Client: Which surface of the target does the binder cover? The target is an HTH arsR-type domain-containing protein, and the binder is an 83-residue minibinder. Here are the sequences.
Target: MNYESYAVKLKTITDPKRMKIIDLLSCGEMCACDILVHFDFTQPTLSHHMKILENAGFVEVMKKGKWHHYSLNQDELKVFMTEFNQLFFNSDNCICQKNNV
Starting binder: GLMSKEEMKQMVMTELGFSEGDALQVAALGMDIYYDEDFTEEEVDSAVDTMAENVLDEPYSEEQLEGVKEILRNVVRLKKAAQ

Folding the sequences together gives this model.
Amino acid sequence: MNYESYAVKLKTITDPKRMKIIDLLSCGEMCACDILVHFDFTQPTLSHHMKILENAGFVEVMKKGKWHHYSLNQDELKVFMTEFNQLFFNSDNCICQKNNV
Amino acid sequence: GLMSKEEMKQMVMTELGFSEGDALQVAALGMDIYYDEDFTEEEVDSAVDTMAENVLDEPYSEEQLEGVKEILRNVVRLKKAAQ
Repeated sequence: MNYESYAVKLKTITDPKRMKIIDLLSCGEMCACDILVHFDFTQPTLSHHMKILENAGFVEVMKKGKWHHYSLNQDELKVFMTEFNQLFFNSDNCICQKNNV
Repeated sequence: GLMSKEEMKQMVMTELGFSEGDALQVAALGMDIYYDEDFTEEEVDSAVDTMAENVLDEPYSEEQLEGVKEILRNVVRLKKAAQ
């Protein structure tokens, strides 16, 4: 596991607003307009959060007409969740083994 | 304090040459930063670049966008001074 890169991804989702965006997208693809109704912030602020999520690999972006549409990147989420599980439950590959430190 | 949303819109229009609609988007971001968000200055710079890409209707020069960044960095500084 690369601790630095994984920590960056983890920090991306610690923001409560970005957690809520991910939760909303777990239901399927949404347009920016439909996401915005769940928040008190404006389109520029949403666009900022979505770019952060996209750059971290959690979200994919597609422009349809004048609105952006967003979906979760399921393949990247699988990798992220596998690495999280390994952090807590890595019985055979723990860093405590001398030849792996 | 922070100038009103209308005052910031007018300043962005008159001093930076933004359209009214785009100046409103800048001012809206400014209000979010001051009242509801916890941006760093680096996050302001990134947010302005993202807004220019995804929200603004017109292409602006690097000088115009740098002007917006400085306005919004000052919003962050003002928020920190008020804490």

Consultant: It covers a mostly polar patch: a loop with D40, F41 and T42, then the helical stretch from Q43 to E54, with K17 and H68 at the edges. Everything here, structures and outcomes alike, is computed; no assay stands behind it.

In the starting model, the binder's helix 2 places Q25 and L29 against the target's P44, A28 against T42, and D32 among F41, T42 and T45, with hydrogen bonds to both threonines. In the loop that follows, E37 forms a salt bridge with K17 and a hydrogen bond to H49, while F39 lies on H48. Helix 3 adds A47 on H48, T50 on S47 and K51, M51 and V55 around P44, E53 paired with K51, and N54 bonded to S47 and touching H68.

Client: Take D32G with N54V, one change in helix 2 and one in helix 3. Will the target be bound less tightly after them?

Consultant: No, about equally tightly, by prediction, so the parent sequence stays as it is. G32 has no side chain to bond with T42 and T45, and keeps only a faint touch on T45. V54 still rests on S47 and H68 but loses the hydrogen bond to S47. The salt bridge from the binder's E53 to K51 goes too. The contacts alone would suggest a loss, and they don't explain why the prediction holds level.

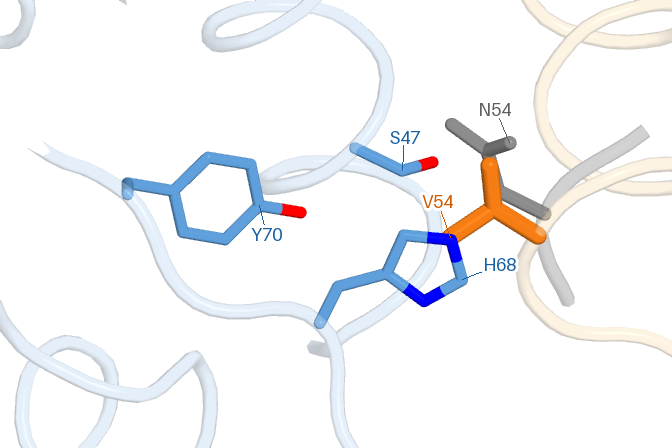
N54V in close-up, with the old side chain in gray, the new one in orange, and the target's S47, H68 and Y70 in blue. The close-ups each come from a single predicted structure, whose polar contacts are dashed; the discussion ignores those that don't recur across predictions.

Client: Hey, D32Y on its own: good idea or bad idea for binding?

Consultant: Bad idea; predicted binding drops a long way, and the parent sequence is kept. D32 is the helix 2 acid that bonds with T42 and T45 and lies against F41. With Y32, the model finds no placement it can trust, so no new contacts can be read. A likely reason is that a large aromatic ring is a poor replacement for a compact, charged side chain in this polar spot.

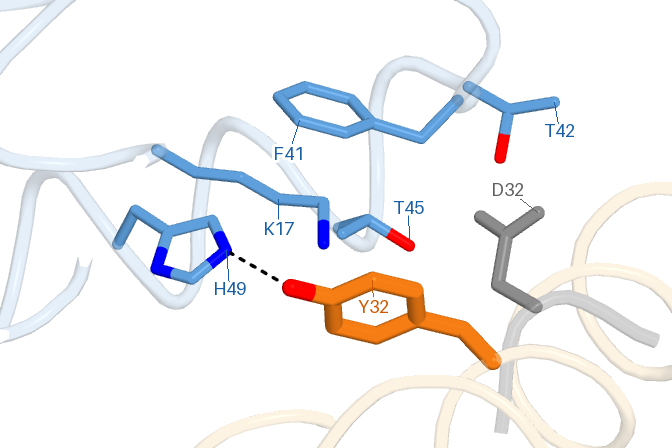
D32Y in close-up, with the target's K17, F41, T42, T45 and H49.

Client: If the variant with Q25L and E37Y were made, would it lose grip on the target?

Consultant: Yes, its grip is predicted to loosen greatly, so neither change is carried forward. In the parent sequence, Q25 lies on P44 from helix 2, and E37 reaches from the loop to K17, T45 and H49. The variant has no dependable modelled pose. Tyrosine lacks the negative charge that pairs with K17, which may contribute, but the two changes came together and the blame can't be divided.

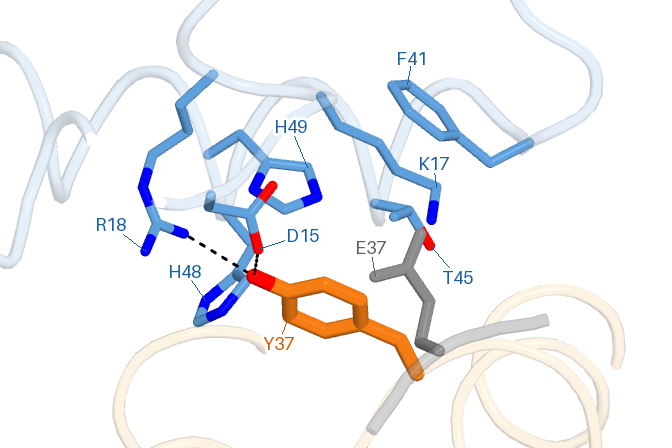
E37Y in close-up, with the target's D15, K17, R18, F41, T45, H48 and H49.

Client: Quick sanity check on A28K: gain, loss, or wash?

Consultant: Loss, a plain one in the prediction, and the parent sequence stands. A28 is a small helix 2 residue resting on T42. K28 makes only slight contact there. Elsewhere, Q25 comes away from P44, A47 from H48 and T50 from S47, while E43 picks up H48. The long, charged lysine probably fits poorly where a small side chain sat close to T42.

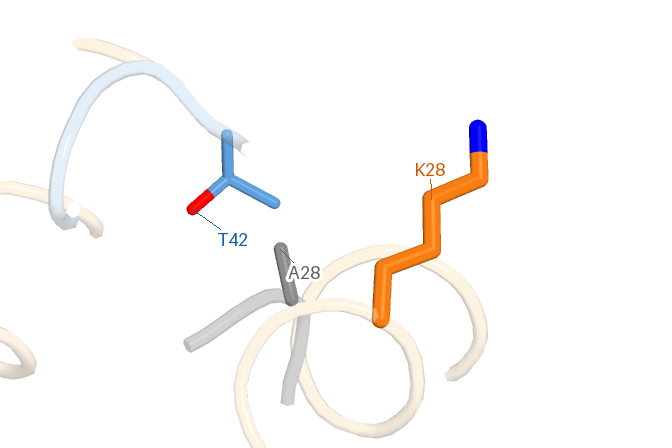
A28K in close-up, with the target's T42.

Client: Back to position 32. If the binder carried D32V, would its binding to the target get stronger?

Consultant: No, it is predicted to weaken instead, and by a lot; D32 remains in the parent sequence. Valine is close to aspartate in size but can't make its hydrogen bonds to T42 and T45, and again no reliable pose emerges. Together with D32Y, this suggests that a greasy side chain is unwelcome among these threonines. Glycine, tried alongside N54V, adds no such side chain.

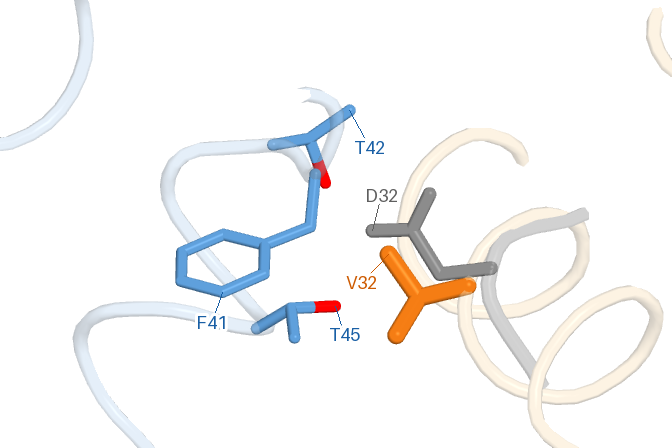
D32V laid onto the earlier design's pose, with the target's F41, T42 and T45.

Client: Now two loop changes, E37W and F39H. Will the target be bound less tightly after them?

Consultant: No, about equally tightly, as modelled, so the parent sequence doesn't change. W37 gives up the salt bridge with K17 and the hydrogen bond to H49, but lies across T45 and H48. H39 keeps only a light touch on H48, where F39 had fuller contact. The binder's D36 now forms a salt bridge with K17, while E53 loses its own with K51. D36 may be making up for the charge lost at position 37.

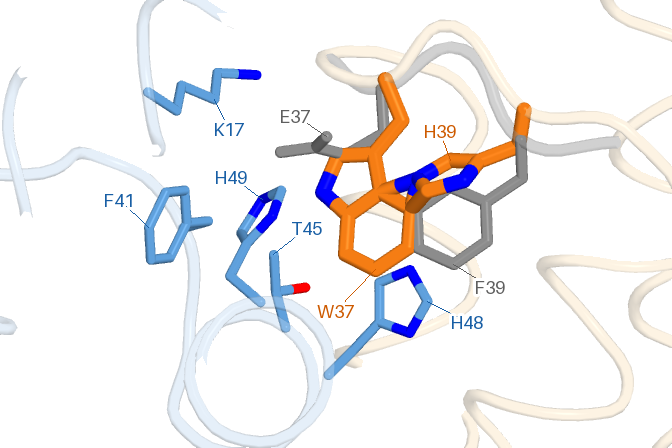
E37W and F39H in close-up, with the target's K17, F41, T45, H48 and H49.

Client: Hey, L29Y with A47K: good idea or bad idea for binding?

Consultant: Bad idea; the prediction is a large drop, and both changes are left behind. L29 covers P44 from helix 2, and A47 sits on H48 from helix 3. The variant can't be placed with confidence, so its contacts are unknown. Both replacements are much bulkier than the originals, which may crowd the interface, but nothing here separates one from the other.

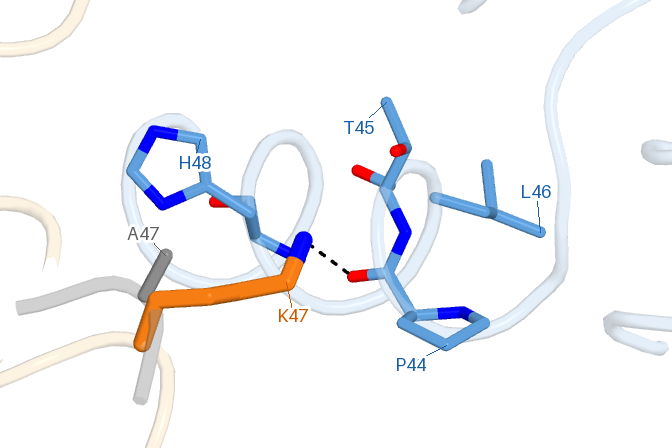
A47K in close-up, with the target's P44, T45, L46 and H48.

Client: If the variant with Q25L and F39N were made, would it lose grip on the target?

Consultant: Yes, its predicted grip loosens, plainly though not drastically, and the parent sequence is retained. L25 still covers P44, much as Q25 did. N39 hardly reaches H48, E37 loses its packing against K17, and E53 loses its salt bridge with K51. The backbone of D36 gains a hydrogen bond to K17. Asparagine offers less surface than phenylalanine and no aromatic ring, a plausible part of the loss, though Q25L was present too.

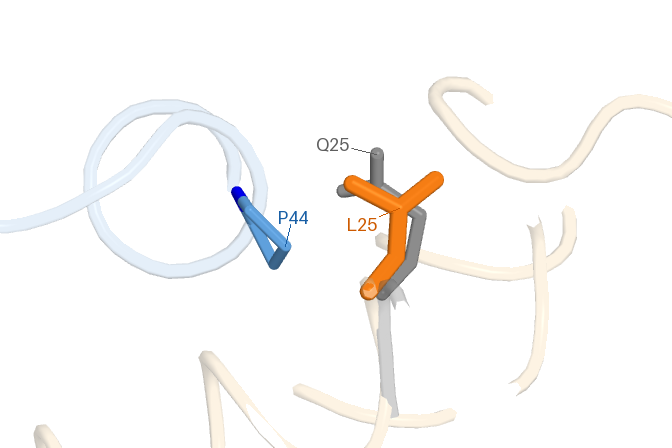
Q25L in close-up, with the target's P44.

Client: Quick sanity check on A28Q plus A47S: gain, loss, or wash?

Consultant: Gain, a plain one by prediction, and both changes enter the parent sequence. Q28 still rests on T42 and S47 still rests on H48. The backbone of D36 gains a hydrogen bond to K17. Against that, Q25 and V55 leave P44, and E53 loses K51. The contact list is no richer overall, so it doesn't really explain the gain, and neither change can claim it alone. It does show that an uncharged glutamine can be accommodated at position 28.

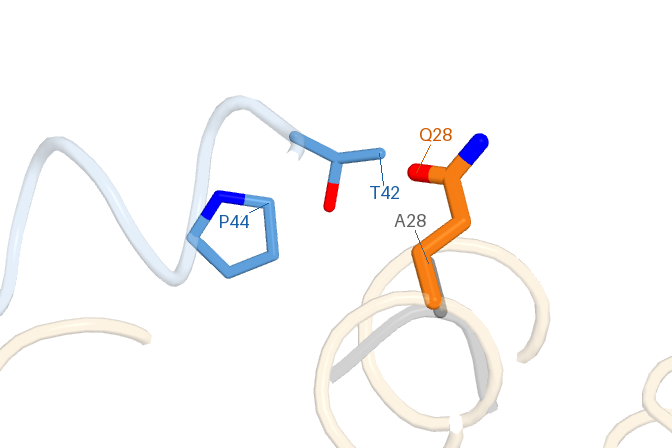
A28Q in close-up, with the target's T42 and P44.

Client: With Q28 and S47 now in the parent sequence, suppose the binder also carried L29D and E37K. Would its binding to the target get stronger?

Consultant: No, it is expected to weaken severely, and the parent sequence is unchanged. L29 now lies on both P44 and T45, and E37 still holds K17 and H49. No trustworthy pose survives the pair of changes. K37 would put a positive charge where the parent sequence pairs a negative one with K17, and D29 would swap a greasy contact for a charge. Either could hurt; the trial can't say which matters more.

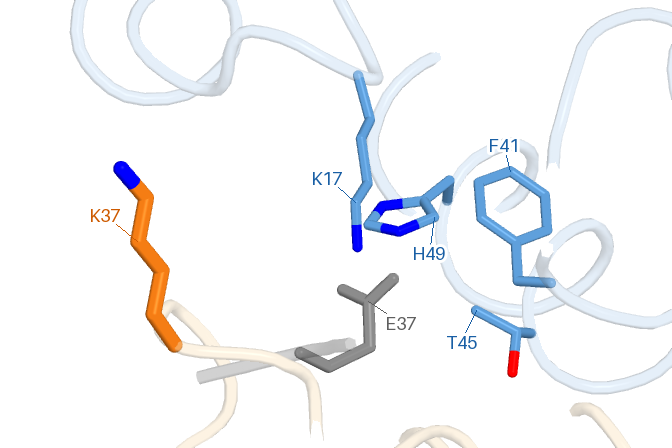
E37K laid onto the earlier design's pose, with the target's K17, F41, T45 and H49.

Client: Will the target be bound less tightly after F39G and S47H?

Consultant: Yes, far less tightly, according to the prediction, so F39 and S47 stay. In the parent sequence both of them touch the target's H48, one from the loop and one from helix 3. The changed binder has no pose worth reading. Glycine removes the ring beside H48, and histidine puts a much larger side chain where serine sat. Both are reasonable suspects, but they were changed together.

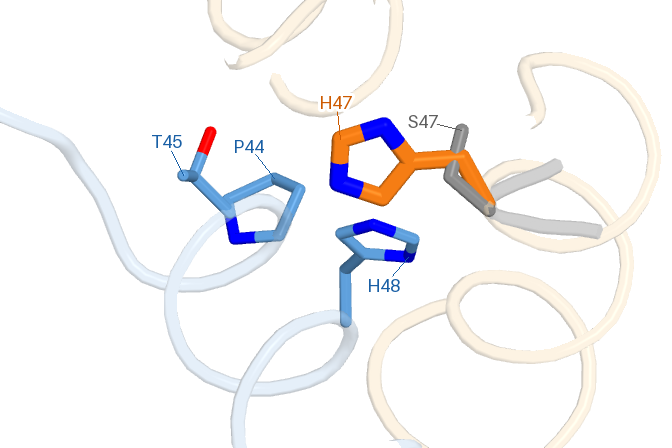
S47H in close-up, with the target's P44, T45 and H48.

Client: Hey, T50D in helix 3: good idea or bad idea for binding?

Consultant: Bad idea; modelled binding falls sharply, and T50 is kept. T50 lies against the target's S47 and K51. D50 makes a hydrogen bond to that S47 but loses the packing on both residues, and the binder's own S47 slips off H48. An acid near K51 might sound attractive, yet no salt bridge appears. The lost packing probably matters, though it seems a thin explanation for so large a fall.

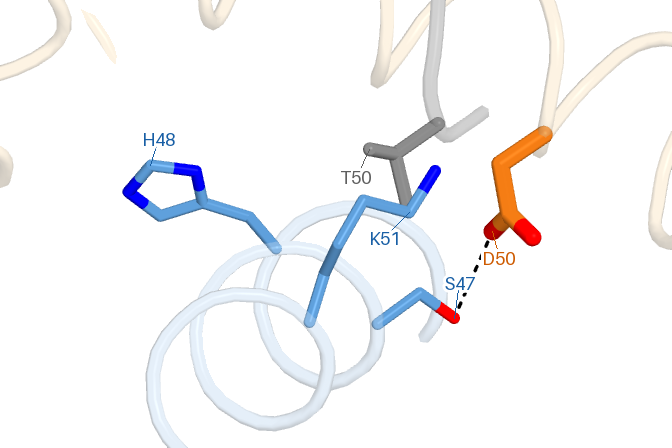
T50D in close-up, with the target's S47, H48 and K51.

Client: If the variant with L24K and Q28A were made, would it lose grip on the target?

Consultant: No, its predicted grip stays about the same, so the parent sequence keeps L24 and Q28. Position 24, in helix 2, has no steady contact with the target before or after. A28 rests on T42 just as Q28 does, and V55 regains P44. Alanine and glutamine both seem workable at position 28, with the caution that L24K came along.

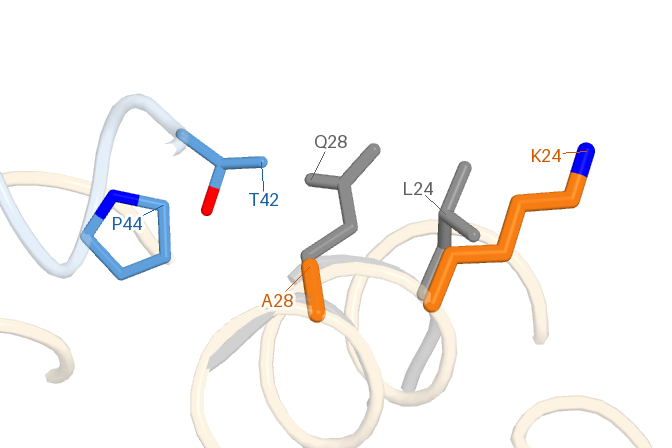
Q28A and L24K in close-up, with the target's T42 and P44.

Client: Quick sanity check on S47A with N54E, both in helix 3: gain, loss, or wash?

Consultant: Gain, plainly so in the prediction, and both changes join the parent sequence. A47 keeps the contact with H48 that S47 had. E54 keeps N54's contact with H68 and adds a salt bridge with K51. That opposite-charge pairing is the likeliest source of the gain, although S47A was made at the same time.

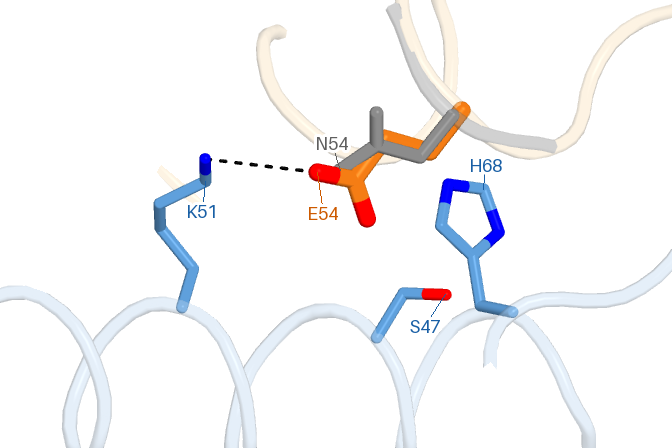
N54E in close-up, with the target's S47, K51 and H68.

Client: With A47 and E54 in place, if the binder carried E54K and G67A, would its binding to the target get stronger?

Consultant: No, it is predicted to weaken instead, by a large margin, and the parent sequence holds. E54 is the residue paired with K51. K54 would set a positive charge near another positive charge, and the pose is no longer dependable. G67, in helix 4, has no steady contact with the target to lose. That makes the charge reversal the likelier culprit, but G67A isn't cleared by this trial.

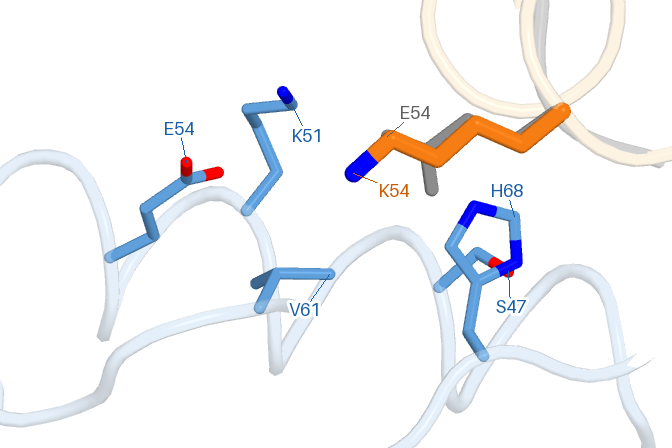
E54K laid onto the earlier design's pose, with the target's S47, K51, E54, V61 and H68.

Client: Next is D36L, at the end of helix 2. Will the target be bound less tightly after it?

Consultant: No, more tightly: the prediction is a plain improvement, and L36 enters the parent sequence. D36 touched the target only through a backbone hydrogen bond to K17, which is no longer seen. L36 instead lies against D40 and F41. A greasy side chain beside aromatic F41 is a sensible reason for the gain, and here no other change shares the credit.

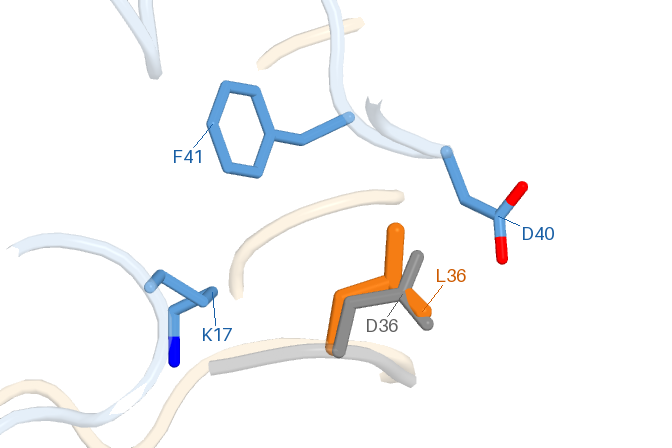
D36L in close-up, with the target's K17, D40 and F41.

Client: So which sequence comes out best overall?

Consultant: The one that now carries A28Q, N54E and D36L relative to the start, with position 47 back to alanine. It is predicted to bind far better than the starting design, with a confidently modelled interface.
Final binder: GLMSKEEMKQMVMTELGFSEGDALQVAQLGMDIYYLEDFTEEEVDSAVDTMAEEVLDEPYSEEQLEGVKEILRNVVRLKKAAQ

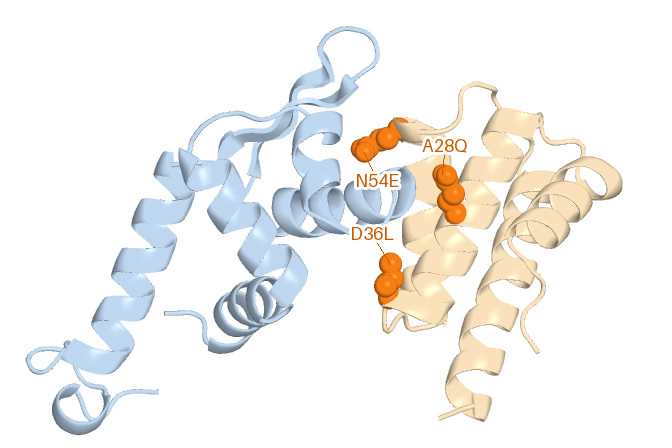
The whole final complex, with the target in pale blue, the binder in pale orange, and the side chains that differ from the start as orange spheres.

Client: What, then, does this target want from a binder?

Consultant: The predictions favor a polar, charge-matched interface with a few well-placed greasy contacts.

In helix 2, keep D32 for T42 and T45: valine and tyrosine there each fare far worse, while glycine's level result came with another change. Position 28 wants a small or uncharged polar side chain on T42, not lysine. Keep L29 on P44, since both trials that replace it fail badly, each with a partner change. At position 36, leucine against D40 and F41 is favored.

In the loop, E37 suits K17 and H49. Tryptophan holds level there when paired with F39H, so the acid isn't strictly essential, but lysine looks risky. An aromatic side chain at position 39 suits H48; asparagine and glycine appear only in losing pairs.

In helix 3, keep position 47 small, as alanine or serine, against H48; lysine and histidine both feature in large losses. Keep T50 on S47 and K51 rather than an acid. At position 54, glutamate suits K51, and lysine is best avoided.

Two spots remain imperfect in the final model: the binder's E37 lies near the target's D15, and its E54 near the target's own E54, like charges in both cases. Whether any of these designs truly binds is still unknown.